Designing a minibinder for an ASCH domain protein

How does a small helical protein grip a surface where aromatic rings lie among lysines and arginines? The rings are costly to leave in water, while the charges are costly to bury without partners. That is the problem posed by this site on an ASCH domain-containing protein from Eubacteriales.

Target sequence: MNHEMGLYPENFETVKSGQKRRKYRLYDEKRQNIRPGDTITFYNTESNKRVTVLVESLHIYGDFKTCYQDFWEEDFADRGITVEQLVQDTYRGWWSKEKEETYGCVVIKFKPL

Starting minibinder, 67 residues: MDEDFIEEGEEMLKNGASEEDFIKLVKERFGGDPEAFLEFLQKLKSSDKYELYEIFLKIYRKKQSLI

In silico complex, binder last:
Amino acid sequence: MNHEMGLYPENFETVKSGQKRRKYRLYDEKRQNIRPGDTITFYNTESNKRVTVLVESLHIYGDFKTCYQDFWEEDFADRGITVEQLVQDTYRGWWSKEKEETYGCVVIKFKPL
Amino acid sequence: MDEDFIEEGEEMLKNGASEEDFIKLVKERFGGDPEAFLEFLQKLKSSDKYELYEIFLKIYRKKQSLI
Repeated sequence: MNHEMGLYPENFETVKSGQKRRKYRLYDEKRQNIRPGDTITFYNTESNKRVTVLVESLHIYGDFKTCYQDFWEEDFADRGITVEQLVQDTYRGWWSKEKEETYGCVVIKFKPL
Repeated sequence: MDEDFIEEGEEMLKNGASEEDFIKLVKERFGGDPEAFLEFLQKLKSSDKYELYEIFLKIYRKKQSLI
């Protein structure tokens, strides 16, 4: 199955370059429809350029803290912040603690096609 | 679906709602799915609702996260 997602230009470029290999999200109904072997077509919402990736695996966690801990060295260690600071940034941003408690979270691992 | 949300946002503009009121509206409708909000903004940009678009774009930029 193919999924389509819009990305802000900076985020699009990190996926297009192959630098971004994991996406961290609530395991909500939309993400529960994503399966290994599916594709995701990301598009740049300003230029409408597109890149398609292959979903390799999904890793389900009860909270963002534990998924950040598991992938810390891969994605977050060089940011100069702590796991707790990233968790608070997450709650300040798009992903509330209440929805985290309802849905848990997922790490979607993907690679360039 | 989007029509009802846009009407609510426009009513809030008429009533002089604060930025924080708009942040609550966005988080309620699009919380947990920033991709969906960005897709909505793209569509809203193509309409004549420029004031509402600018408010929501400002909110998106404040809440941007790199995860």

All structures and binding outcomes here are computed, not measured. Each variant is compared with its parent, the best design so far, and every mutation is in the binder.

Q: Is the Q42S/K63V/I67D variant predicted to bind more strongly than the parent?

A: No, more weakly. In the parent, Q42 hydrogen-bonds to target T45, K63 lies against target W94, and the terminal I67 nestles among target Y24, Y68 and W95. Aspartate probably suits that aromatic pocket poorly, but the variant cannot be placed reliably, and no single mutation can be blamed.

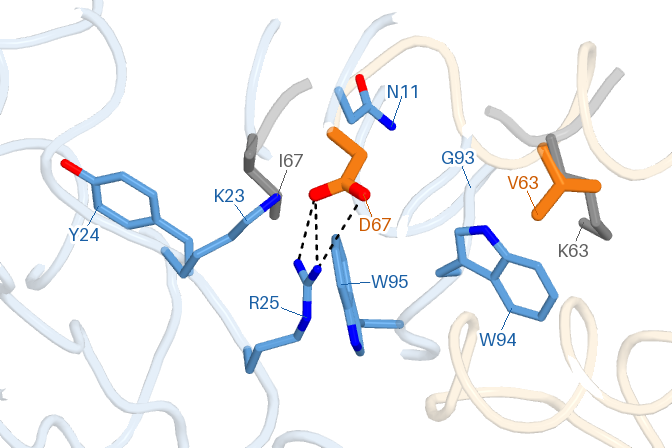
I67D and K63V are shown near target Y24, W94 and W95, with old side chains gray, new ones orange and target residues blue. These views use one predicted model apiece and draw its polar contacts as dashes; a bond that most other predictions lack is treated as absent in the text.

Q: Does A36D strengthen or weaken the modelled complex?

A: It weakens it. A36, in binder helix 3, only grazes target K30. Aspartate might seem a natural partner for that lysine, but no dependable structure emerges to explain the loss.

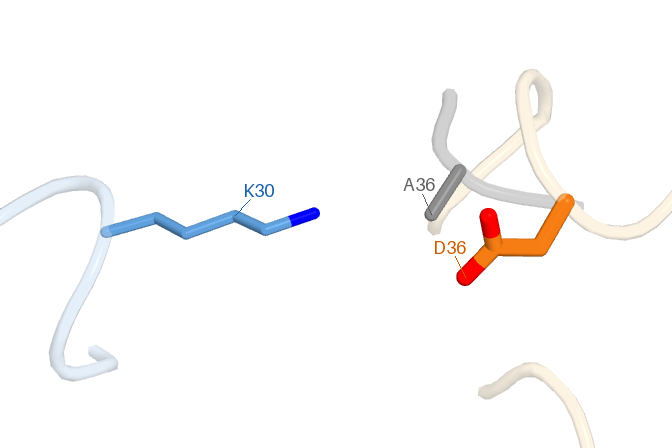
A36D is shown beside target K30.

Q: Would G32S/D33N/F37V help or hurt the predicted interaction?

A: Hurt, badly. The parent's loop bonds to target W94 and W95 through the G32 backbone, D33 forms salt bridges with target K30 and R31, and F37 leans on target W94. Glycine's flexibility, a charge and a ring vanish together. Any could matter, and the new binding geometry is uncertain.

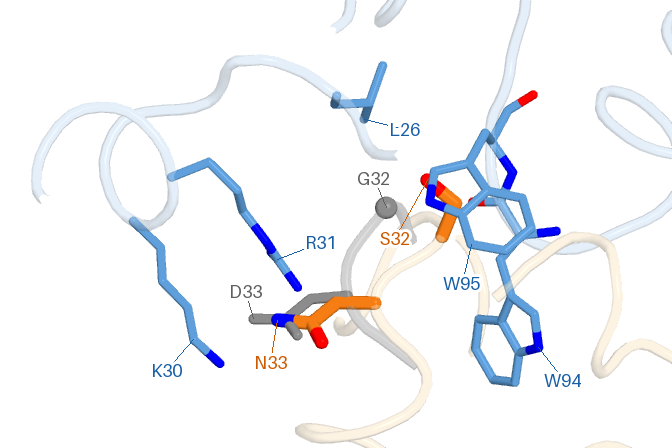
G32S and D33N are overlaid on the parent's pose near target K30, R31, W94 and W95.

Q: Is Y60F expected to be a poorer binder than the parent?

A: Yes, poorer. Y60, in binder helix 4, rests against target Y8 and W94. Only its hydroxyl is removed, so that group appears useful, though it has no identified hydrogen bond to the target and the variant's placement is unresolved.

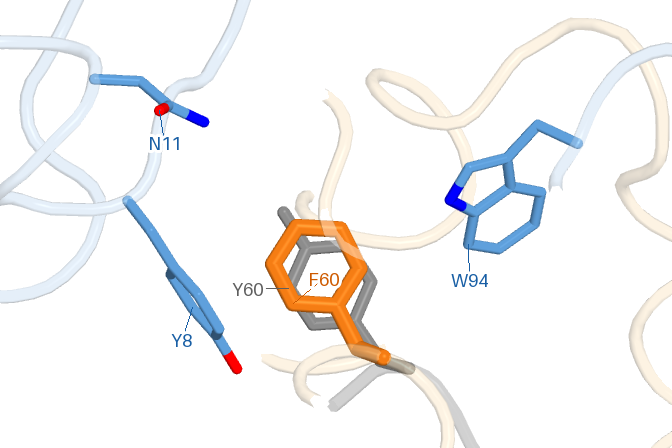
Y60F is shown with target Y8, N11 and W94.

Q: Would dropping F30W/E39Q/K63E mean missing a better predicted binder?

A: No, it binds about the same in the model. Either ring at binder position 30 just brushes target W94. Q39 loses the hydrogen bond to target G6, while E63 gives up lysine's hydrogen bonds but lies against target G93 and W94. Those bonds may be dispensable, or the effects may cancel. The parent stays.

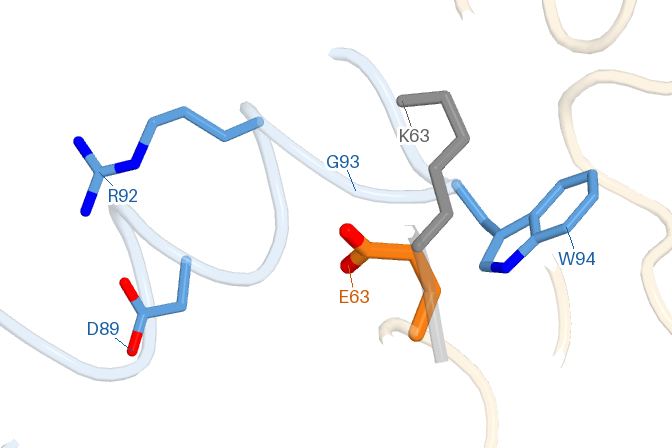
K63E is shown with target R92, G93 and W94.

Q: Is E20D a stronger predicted binder than the parent?

A: No, equivalent, and it is not kept. Neither acid at this helix 2 position makes lasting contact with the target, which probably explains the indifference.

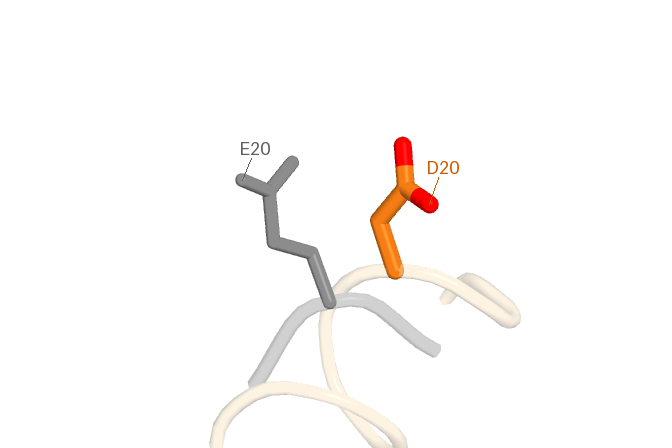
E20D is shown with no target residue close enough to draw.

Q: Does I67Q strengthen or weaken the computed complex?

A: It weakens it greatly. Besides filling the aromatic pocket, I67 uses its backbone to hydrogen-bond with target K20 and Y24. The variant has no trustworthy bound structure, but burying a polar amide among those rings is plausibly expensive.

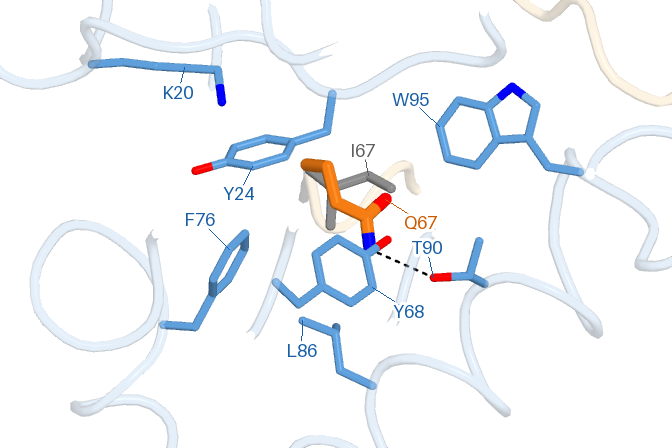
I67Q is shown with target K20, Y24, Y68 and W95.

Q: Would K63L help or hurt the predicted interaction?

A: Help, and this variant becomes the parent. Lysine in helix 4 hydrogen-bonds to the target backbone at R92 and G93. Leucine forfeits those bonds and sits against target G93 and W94. A nonpolar cover for the tryptophan may be worth more than exposed bonds that compete with water.

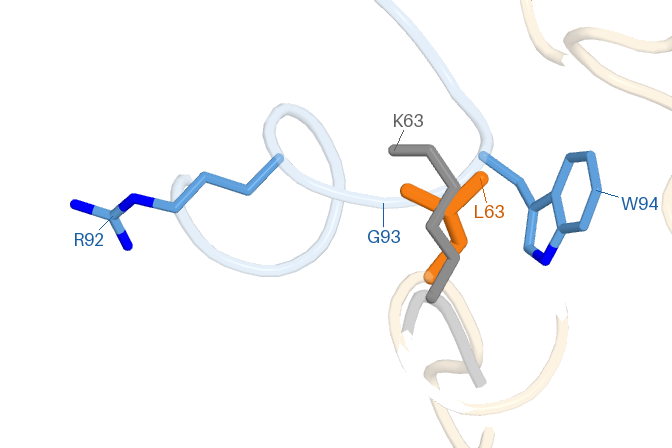
K63L is shown with target R92, G93 and W94.

Q: Is I67F predicted to bind more poorly than this new parent?

A: Yes, far more poorly. Phenylalanine touches target T90, W94 and W95, but loses the packing with Y24, Y68 and F76 and the backbone bonds to K20 and Y24. Being hydrophobic is apparently not enough, as the ring seems too bulky to sit where isoleucine does.

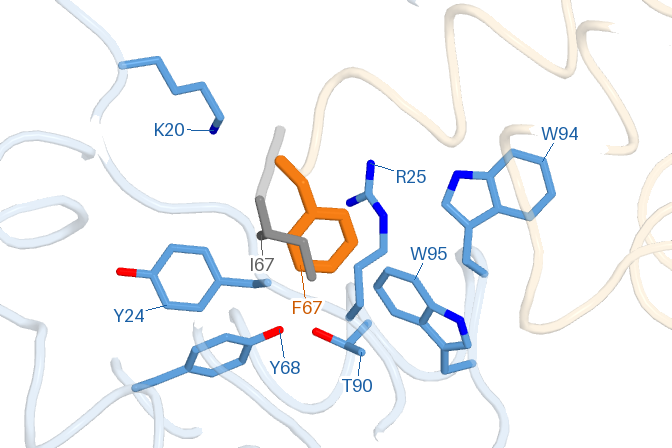
I67F is shown with target Y24, T90, W94 and W95.

Q: Would leaving out L38F/Y60E/Q64V cost us a better binder?

A: No, predicted binding falls sharply. Binder residue 38 leaves target L7 and Y8 for T45, and residue 60 keeps target Y8 but loses W94. V64 gains contact with target Y8. Disrupted nonpolar packing is a likely cause, though the mutations cannot be separated.

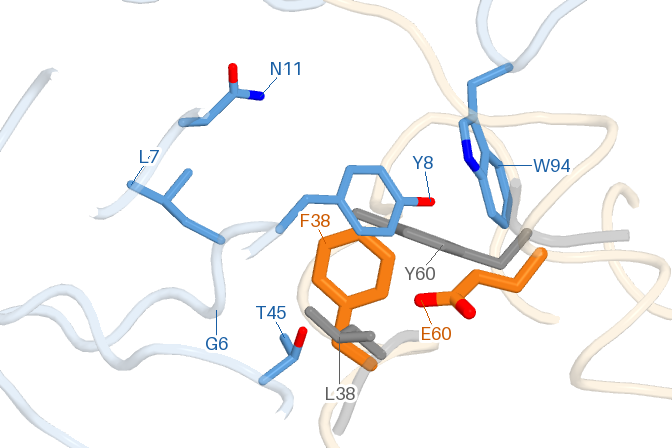
L38F and Y60E are shown with target L7, Y8, T45 and W94.

Q: Is Q64E a stronger binder than the parent in the model?

A: Yes, stronger, and it is carried forward alongside K63L. Glutamine in the binder's tail only skims target N11 and W94, whereas glutamate forms salt bridges with target K23 and R25. Adding negative charge near this basic patch probably drives the gain, even though binder E35 loses its own bridge to K23.

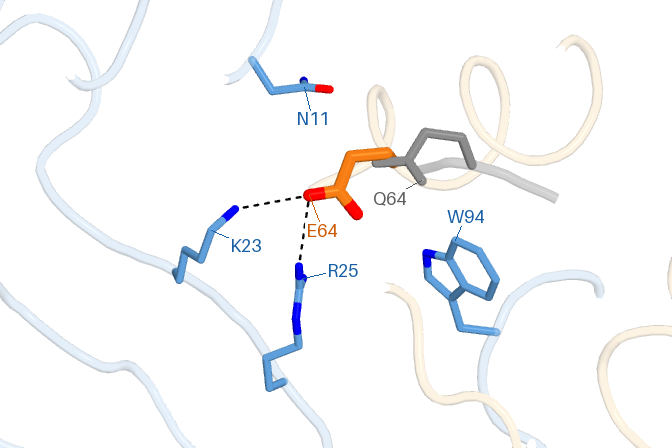
Q64E is shown with target N11, K23, R25 and W94.

Q: Does E20D/R61K/L66P strengthen or weaken the predicted complex?

A: It strengthens it, and all three mutations join the parent. D20 remains away from the interface. K61 retains contact with target Y8 but lacks arginine's salt bridge to target E10. P66 keeps the backbone bond to target R79 and loses contact with D89. Proline may stiffen the tail beside binder I67, but the contacts do not establish a cause.

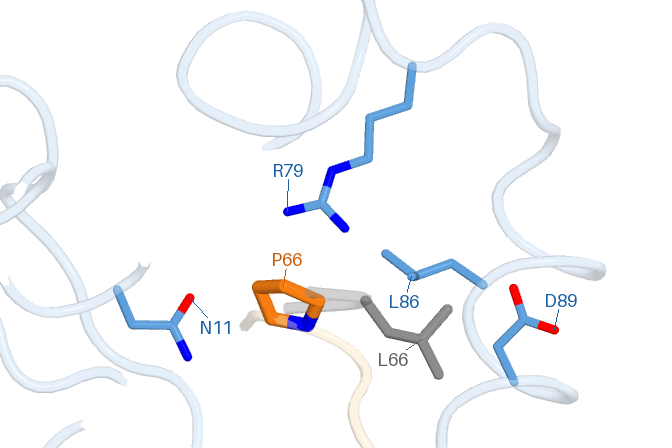
L66P is shown with target R79, L86 and D89.

Q: With proline now next door, would I67F help or hurt?

A: Hurt, severely, according to the prediction. I67 by now reaches target Y24, F64, Y68, F76 and W95. Phenylalanine keeps the bond to target K20 but loses Y24, F64 and F76, again suggesting a mismatch of shape.

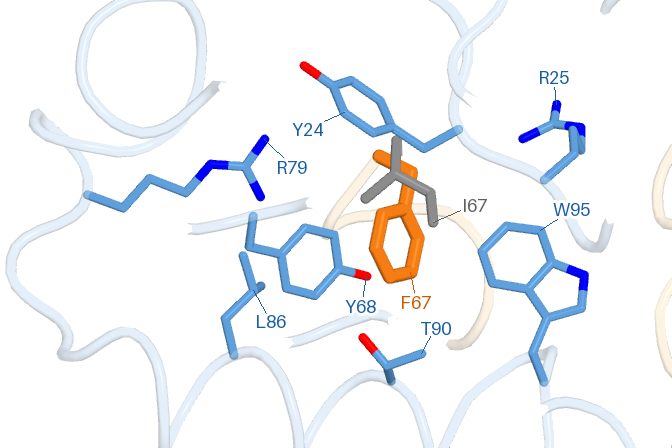
I67F is shown with target Y24, Y68, T90 and W95.

Q: Is D33E/E39L/Y60I a poorer predicted binder than the parent?

A: Yes, much poorer. E33 preserves the bridges to target K30 and R31, but L39 trades the bond to target G6 for contact with T45, and I60 loses target W94 and hardly reaches Y8. The whole binder shifts, so the damage may extend beyond any one position.

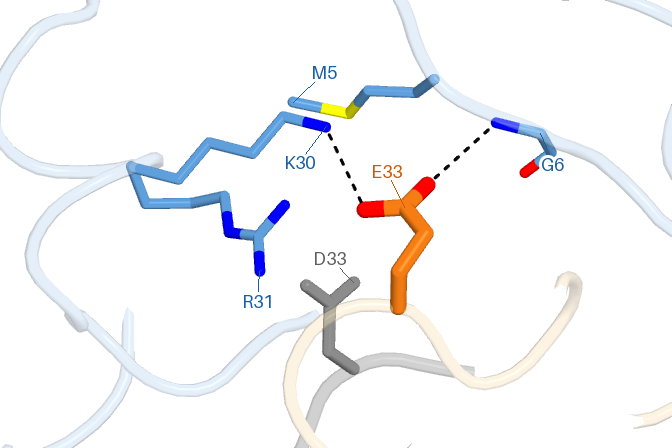
D33E is shown with target G6, K30 and R31.

Q: If we set F30Y/Q42M/I67F aside, do we miss a better binder?

A: No, computed binding declines steeply. Binder residue 30 stays marginal, and M42 touches target T45 without glutamine's hydrogen bonds to T45 and N48. F67 retains most of the aromatic contacts but loses the backbone bonds to target K20 and Y24. Having hurt this same parent alone, I67F is the leading suspect.

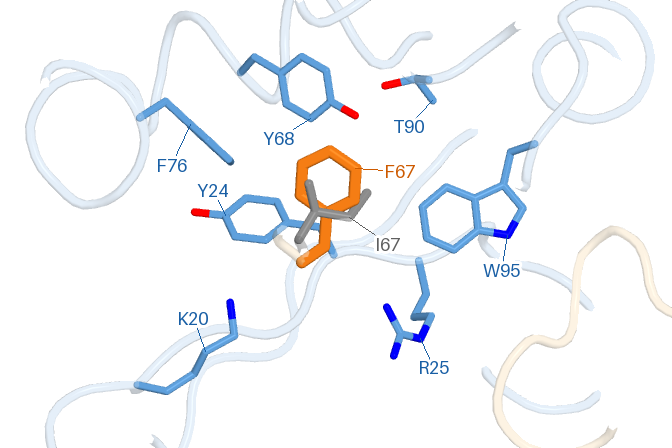
I67F is shown with target K20, Y24, Y68, F76 and W95.

Q: Is L63S expected to bind more strongly than the parent?

A: No, more weakly, so leucine stays. Serine still meets target W94 but no longer G93. Small and polar, it probably covers this patch less well, consistent with the earlier gain from leucine.

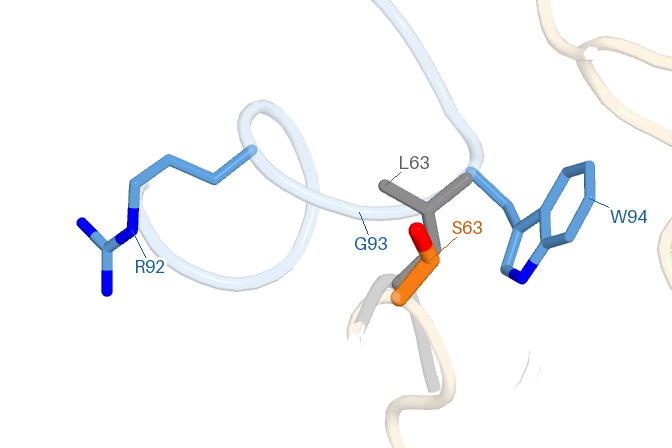
L63S is shown with target R92, G93 and W94.

The best design overall is E20D/R61K/K63L/Q64E/L66P. It is predicted to bind far better than the starting minibinder, and its interface is modelled with confidence.

Final sequence: MDEDFIEEGEEMLKNGASEDDFIKLVKERFGGDPEAFLEFLQKLKSSDKYELYEIFLKIYKKLESPI

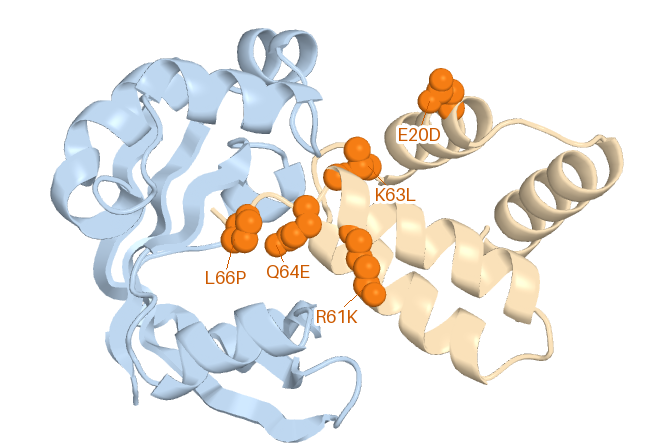
The final complex is shown with the target pale blue, the binder pale orange and the mutated side chains as orange spheres.

What, then, does this target want? The predictions favor isoleucine at binder position 67, with its side chain in the aromatic pocket and its backbone bonded to target K20 and Y24. They favor nonpolar cover for target W94, supplied by binder L63, Y60, P34 and F37, with L38 against target L7 and Y8.

They also favor acids near the target's basic residues. Binder D33 pairs with target K30 and R31, and E35 with target K23, R25 and R31. Glutamate is preferred to glutamine at binder position 64, although in the final model it hydrogen-bonds to target N11 in place of its earlier salt bridges. Binder D20, K61 and P66 are supported only as a group.

The predictions argue against glutamine or phenylalanine at binder position 67, serine at 63, aspartate at 36 and replacing the tyrosine at 60. More tentatively, they favor leaving the binder's loop at G32 and D33 intact.